The site on this bacterial thioredoxin-like fold domain-containing protein poses a mixed chemical problem. A loop offers backbone groups that need hydrogen-bond partners, while the neighboring helix exposes isoleucine and methionine among polar side chains. A binder has to cover the nonpolar surface without stranding polar groups away from water.

Target sequence: MKNIKILGTGCRNCQTTLSLVEEVARAQGVEIELEKVDQIQDIMQYRIMATPGVVIDGEVVHSGGVPDRKTVEGWFAAAQ

Starting minibinder, 77 residues: GELIIFLITFENKKGTVTLAIVLERDDDTDEWRPQLYVYRERPDDNEIEIYYNIEADDLTLDSLRAALREFERLARQ

Modelled complex:
């Protein structure tokens, strides 16, 4: 099971990123625990330069723009 | 809207002190609106203490100067 946080203040790109992560996790059979981090003071603590941000098991793996599907697939495939 | 975040951080005996410039995109106009934060982050529990928070409509040369003075004061502790 992977813990995943989506960093963003509810922008369209942030919602698209969340949906993509859920879809890829489901398609690959990966169990995830998903959380939105939407307060600016909380987002700042991750020290990212842009939203949407993606944090997996405490590690920032993405910052800025919607990641493409292959990038997201790579996040889960590394557990192989 | 989307955020772009710039952080300038110094360490001292009381933890870290950060000046943050946050640009937030207005999705209706495609304009980026600045916000400015000055805060301390404690090393023990990572709790943020916000000392200055200036939204775009309140950002002036005077308020920017005041925020930078507070940032300097905290960094020199």

All structures and binding effects here are computed estimates, untested by experiment.

At the start, binder L3 and I5, in the first strand, form backbone hydrogen bonds with target T51 and M49. Binder V22, Y37 and Y39 cover the patch formed by target I40 and M44, while binder L7, T9 and E41 meet target R47. Substitutions always refer to the binder.

## Variant 1: I5R, L7F, N46A

The I5R, L7F, N46A variant is predicted to be a far weaker binder than the starting design. Originally, I5 and L7 lie against target M49 and R47, and loop residue N46 grazes target Q45. The variant has no reliable bound structure. A charge within the pairing strand may be disruptive, but no substitution is isolated.

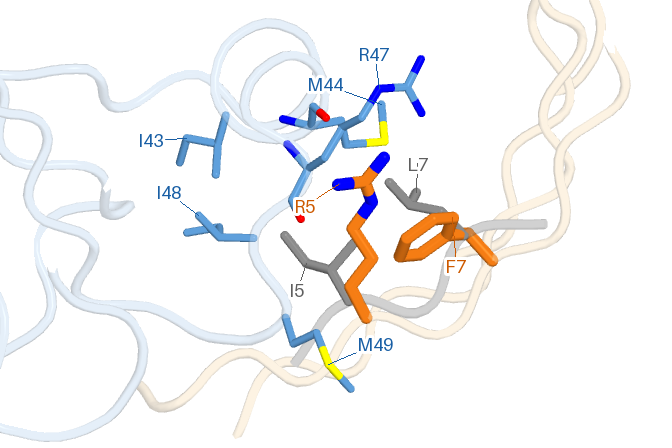
I5R and L7F laid onto the earlier design's pose near target M44, R47 and M49, with old side chains gray, new ones orange and target residues blue. In every panel, a dashed line is a polar contact in that particular model; the text follows the consensus of the predictions, so the two can differ.

## Variant 2: Q35Y, S63G

For the binder carrying Q35Y and S63G, predicted association is on par with the starting design. In the third strand, tyrosine rests against target I40, which glutamine only brushed, while helix position 63 stays off the interface. Binder L3 also reaches target I43, and binder E24 hydrogen-bonds to target T9. These additions bring no evident benefit, and neither substitution is kept.

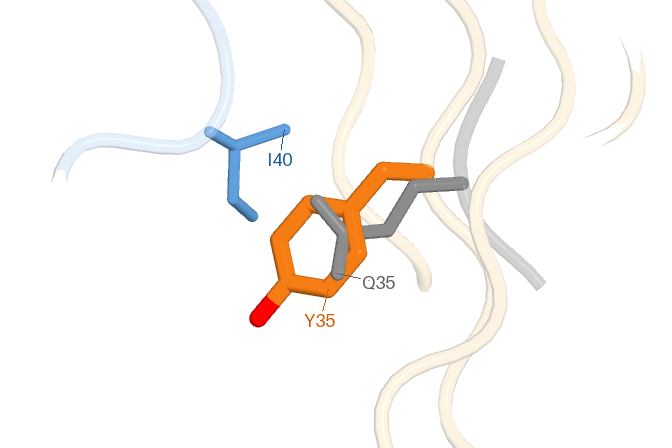
Q35Y beside target I40.

## Variant 3: L3I, L7A, E41S

Here is what L3I, L7A and E41S do to this binder: they sharply lower predicted affinity. No dependable complex emerges. Isoleucine moves the branch point of a side chain that sat among target T9, I40 and T51. Alanine and serine shorten side chains that met target R47, E41 through a salt bridge. Either region could account for the loss.

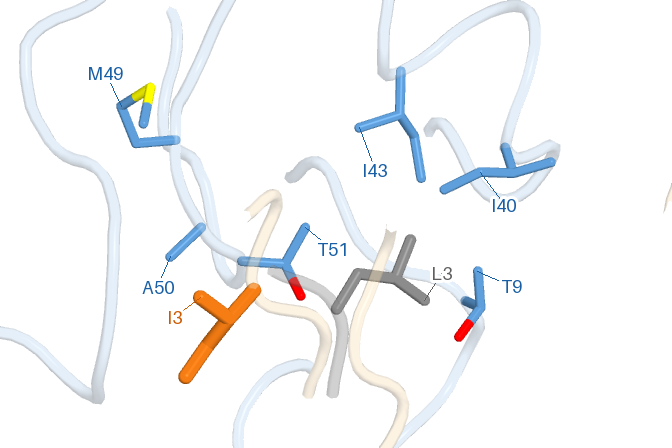
L3I among target T9, I40, I43 and T51.

## Variant 4: L3Y, E24V, I48S

Consider L3Y, E24V and I48S, which together greatly worsen modeled binding. The binder cannot be placed with confidence. Tyrosine may be too bulky for leucine's place beside target T51. However, serine also removes nonpolar surface from the binder loop at target Q45, and valine replaces a second-strand acid near target T9, so the cause stays open.

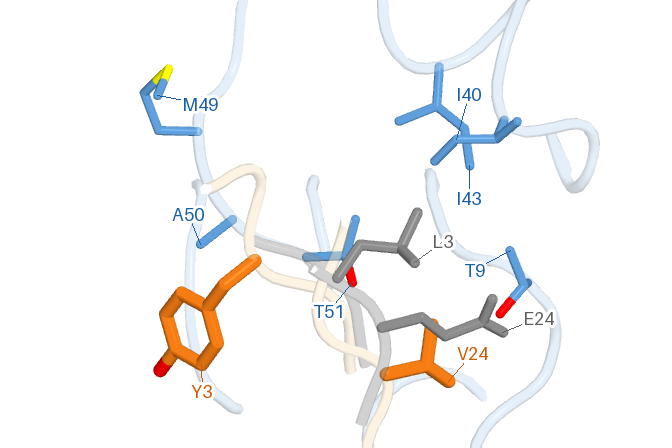
L3Y and E24V near target T9, I40 and T51.

## Variant 5: L3K, I50H

Consider L3K and I50H. Relative to the starting design, predicted affinity is greatly lowered, and the bound arrangement is uncertain. Binder I50, in the fourth strand, only skimmed target Q41. Suspicion therefore falls more on position 3, where a long, charged lysine replaces a compact hydrocarbon next to target I40.

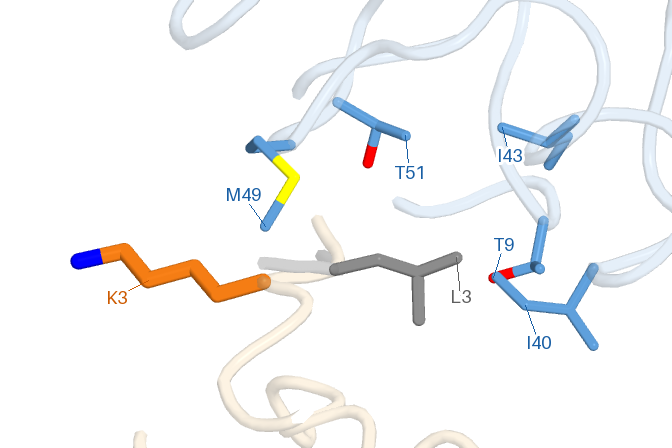
L3K with target T9, I40, M49 and T51.

## Variant 6: L3W, Y39F

It seems that L3W and Y39F, placed in the starting design, are highly unfavorable to predicted binding. There is no trustworthy pose to inspect. Y39F only removes a hydroxyl from the third-strand ring touching target M44, whereas L3W adds considerable bulk at the backbone pairing with target T51. A shape restriction at position 3 is plausible, though companion substitutions cloud each comparison.

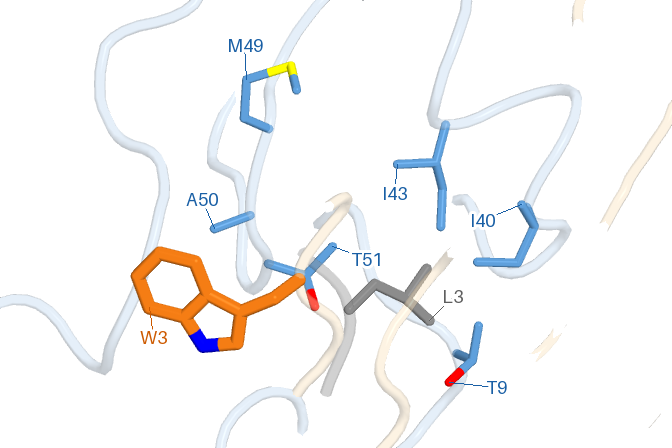
L3W among target T9, I40, I43 and T51.

## Variant 7: F6Y, I48V

The F6Y, I48V variant is essentially no different from the starting design in predicted binding. Valine preserves the binder loop's contact with target Q45 despite its smaller size. In the first strand, tyrosine loses phenylalanine's faint touch on target M49, apparently at little cost. Neither substitution is carried forward.

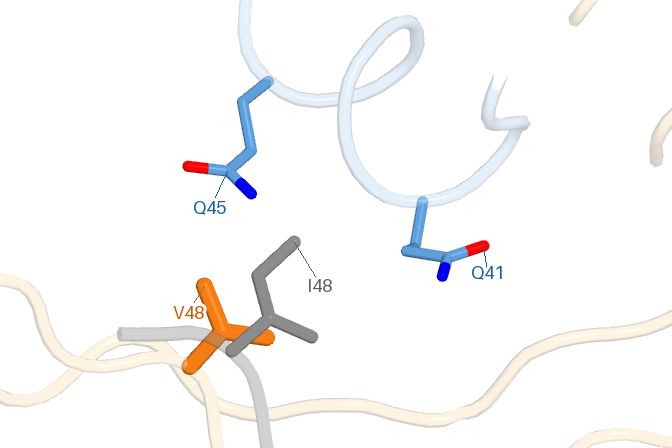
I48V near target Q41 and Q45.

## Variant 8: I4F, E41S

For the binder carrying I4F and E41S, modeled association is about level with the starting design, which stays in place. Phenylalanine makes firmer contact with target A50 from the first strand, while serine gives up the third strand's salt bridge to target R47. Either that bridge contributes little or the new ring offsets its loss.

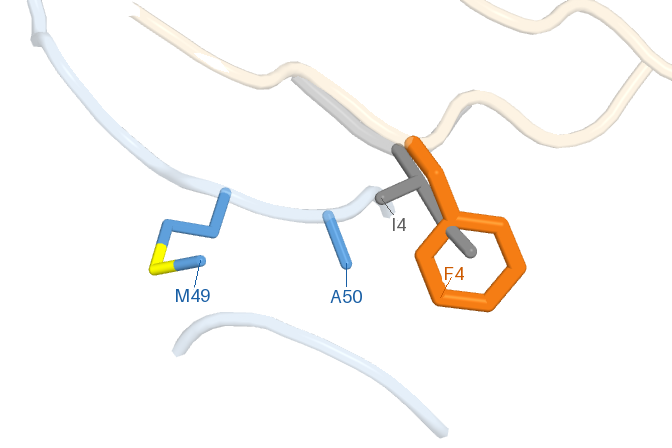
I4F beside target M49 and A50.

## Variant 9: T16N, I48L

Here is what T16N and I48L do: they raise predicted affinity, and both enter the best design so far. In the second strand, asparagine loses threonine's marginal contact with target R47. Leucine lies against target Q45, as isoleucine did. Its different branching may suit the binder loop, but the contacts do not explain the gain.

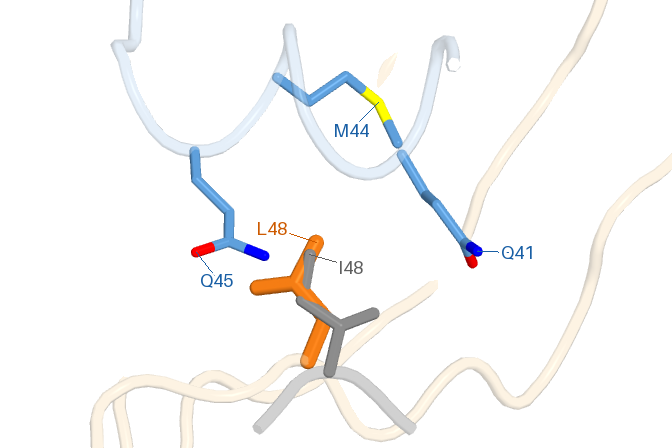
I48L near target Q41, M44 and Q45.

## Variant 10: I4V, I5M

Consider I4V and I5M, which are predicted to make binding far worse than in the best design so far. The variant finds no convincing placement. Both substitutions preserve nonpolar character beside target M49 and A50, so that alone seems insufficient. Replacing strand-favoring, beta-branched I5 with flexible methionine may loosen the backbone pairing with target M49.

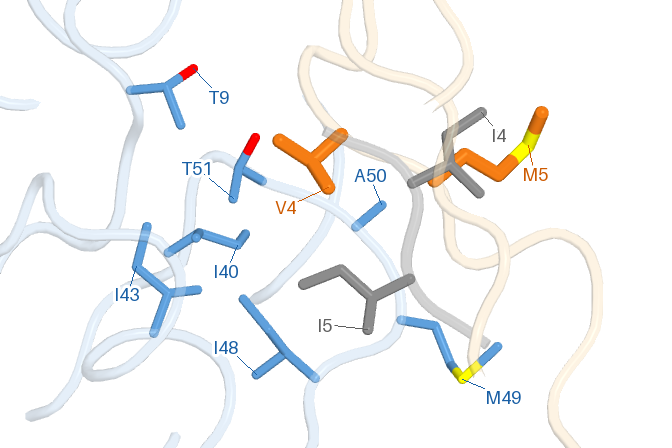
I4V and I5M alongside target I48, M49, A50 and T51.

## Variant 11: R33Y, Q35R, L48P

Consider R33Y, Q35R and L48P. Relative to the best design so far, computed affinity is sharply lowered. Proline touches target Q41 instead of Q45, and neither new third-strand residue holds a contact. Binder E2 loses target C11 and binder L3 loses target I40, although binder D27 gains target R12. Proline's constrained backbone may reshape the loop and disturb how the sheet sits.

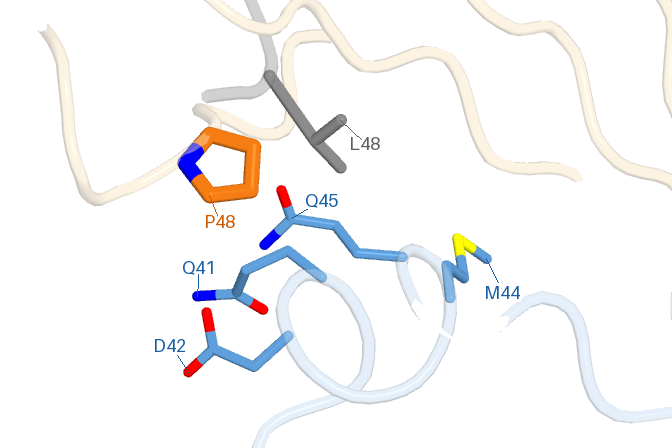
L48P near target Q41, D42, M44 and Q45.

## Variant 12: G1S, I4W, Y37V

It seems that G1S, I4W and Y37V, placed in the best design so far, are strongly unfavorable to modeled binding. Serine retains the terminal backbone hydrogen bond to target T9, tryptophan leans on target A50, and binder D27 gains hydrogen bonds to target R12. Valine still meets target M44 but no longer reaches I40. Losing the ring that spans this nonpolar patch may outweigh the additions.

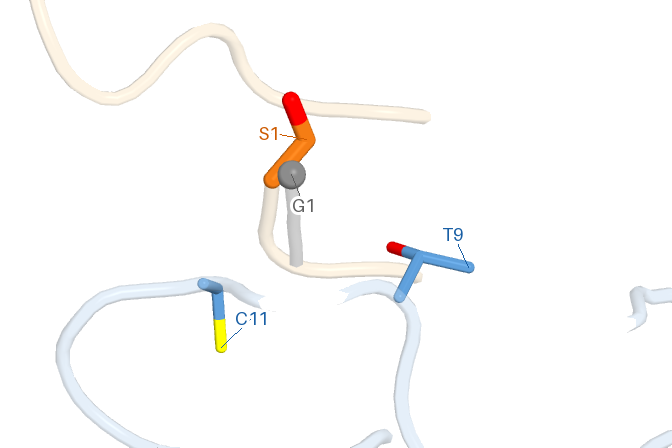
G1S beside target T9 and C11.

## Variant 13: L7Y, Y37F, N46S

The L7Y, Y37F, N46S variant is predicted to be a stronger binder than the best design so far, and all three substitutions are kept. Where leucine met only target R47, Y7 lies against target M44, R47 and I48 and hydrogen-bonds to the backbone of that isoleucine. Tyrosine plausibly suits this junction by offering both a broad ring and a polar tip.

Binder F37 still covers target I40 and M44 without a hydroxyl. In the binder loop, S46 gains a backbone hydrogen bond to target Q45, and L48 now reaches target M44. The credit cannot be divided among these changes.

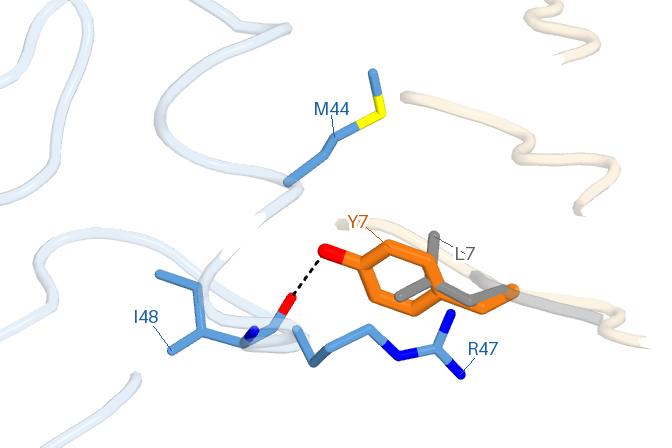
L7Y with target M44, R47 and I48.

## Variant 14: Y7V, D27E, E41I

For the binder carrying Y7V, D27E and E41I, predicted association is heavily disfavored relative to the best design so far. V7 and I41 both lose hold of the target, and the hydrogen bond from binder T9 to target R47 disappears. Loop residue E27 engages target C11 and R12, and binder I5 gains contact with target M49. These gains apparently cannot replace the network around target R47.

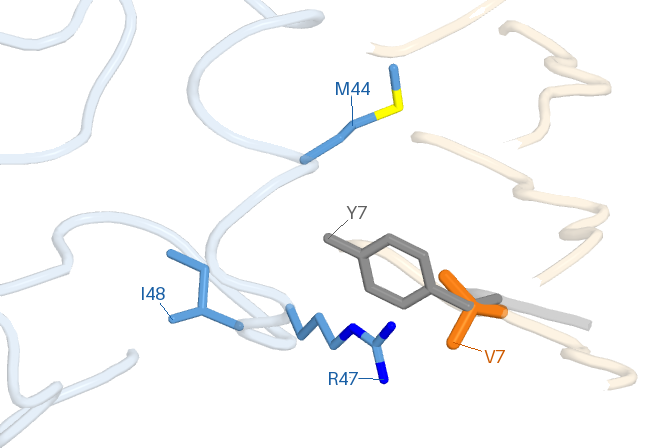
Y7V with target M44, R47 and I48.

## Variant 15: F37D, E41L

Here is what F37D and E41L do to the best design so far: they lower its expected affinity. Aspartate keeps contact with target M44 but loses I40, and leucine cannot form the salt bridge to target R47. As with valine at position 37, incomplete cover of the nonpolar patch is a likely contributor, here with an added charge.

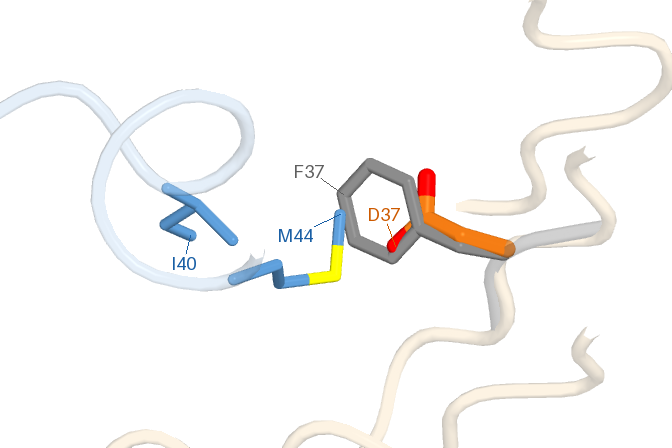
F37D beside target I40 and M44.

## Variant 16: L3D, Q35H, F37W

Consider L3D, Q35H and F37W, which worsen predicted binding. Aspartate, branched at the same carbon as leucine, preserves the backbone pairing and adds hydrogen bonds to target T9 and T51. Histidine loses a faint contact with target I40, while tryptophan spans target I40, Q41 and M44. The contacts alone do not explain the decline, although stripping water from aspartate may cost more than its new bonds return.

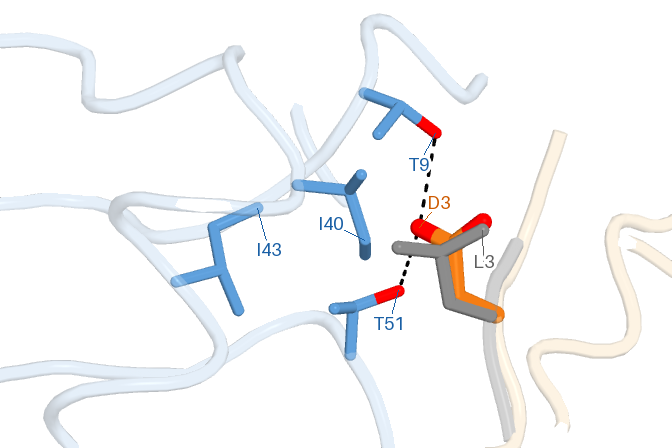
L3D among target T9, I40, I43 and T51.

## Variant 17: I4R, T60S, S63A

Consider I4R, T60S and S63A. Relative to the best design so far, modeled affinity is neither clearly raised nor lowered, and none is kept. Arginine rests against target A50, as phenylalanine did, suggesting that position 4 accepts varied chemistry. Loop position 60 and helix position 63 remain off the interface.

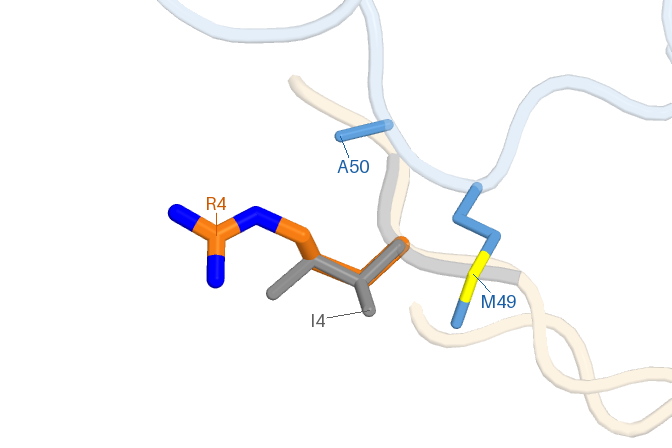
I4R beside target M49 and A50.

## Variant 18: F6Y, Y51F

It seems that F6Y and Y51F, placed in the best design so far, are inconsequential for predicted binding, and neither is retained. Y6 now touches target M49, while fourth-strand position 51 makes no lasting contact with either ring. F6Y has appeared in neutral variants both with and without this contact, suggesting that it adds little.

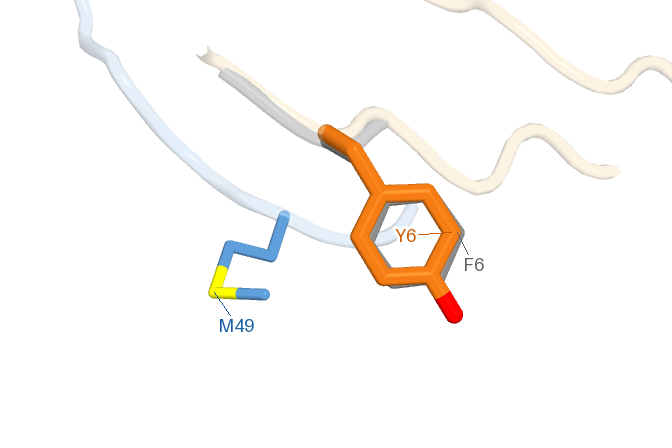
F6Y beside target M49.

## Variant 19: G1K, L3M, F6L

The G1K, L3M, F6L variant is predicted to be a much weaker binder than the best design so far. The binder shifts on the target: its first residue bonds to the backbone of target G10 instead of to T9, and its E2 leaves target C11. Methionine keeps the pairing with target T51 but trades target T9 for I40, while position 6 stays uninvolved. The altered seating of the binder's N-terminus may explain the loss.

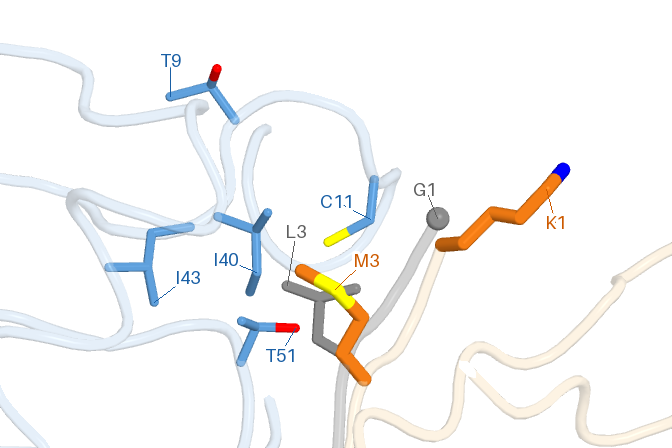
L3M and G1K near target T9, C11, I40 and T51.

## The final design

The overall best is variant 13, which carries L7Y, T16N, Y37F, N46S and I48L. It is predicted to bind far better than the starting design, with a confidently modeled interface.

Final sequence: GELIIFYITFENKKGNVTLAIVLERDDDTDEWRPQLFVYRERPDDSELEIYYNIEADDLTLDSLRAALREFERLARQ

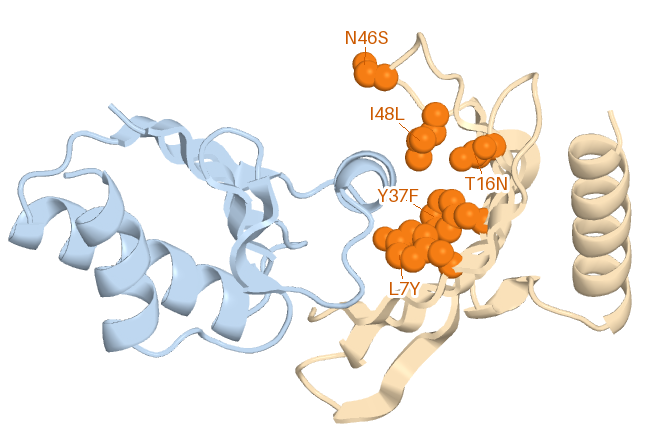
The whole final complex, with the target pale blue, the binder pale orange and side chains that differ from the start as orange spheres.

## What this target wants

The predictions favor a binder strand that pairs with the backbone of target M49 and T51, with leucine at position 3 and isoleucine at position 5. Every variant altering either fares worse, even with nonpolar replacements, although other substitutions always come along.

They also favor tyrosine at binder position 7, reaching target M44, R47 and the I48 backbone, and a phenylalanine or tyrosine ring at position 37 across target I40 and M44, flanked by binder V22 and Y39. Binder T9 and E41 supply polar partners for target R47, though the salt bridge is not always needed. Serine at 46 and leucine at 48 appear to suit the binder loop beside target Q45. Binder positions 4, 6 and 63 seem more permissive.

The models argue against charge or extra bulk at binder positions 3 and 5, small side chains at 7 and 37, and proline at 48. Extra contacts at the rim, such as those to target R12, are not predicted to make up for a disturbed center.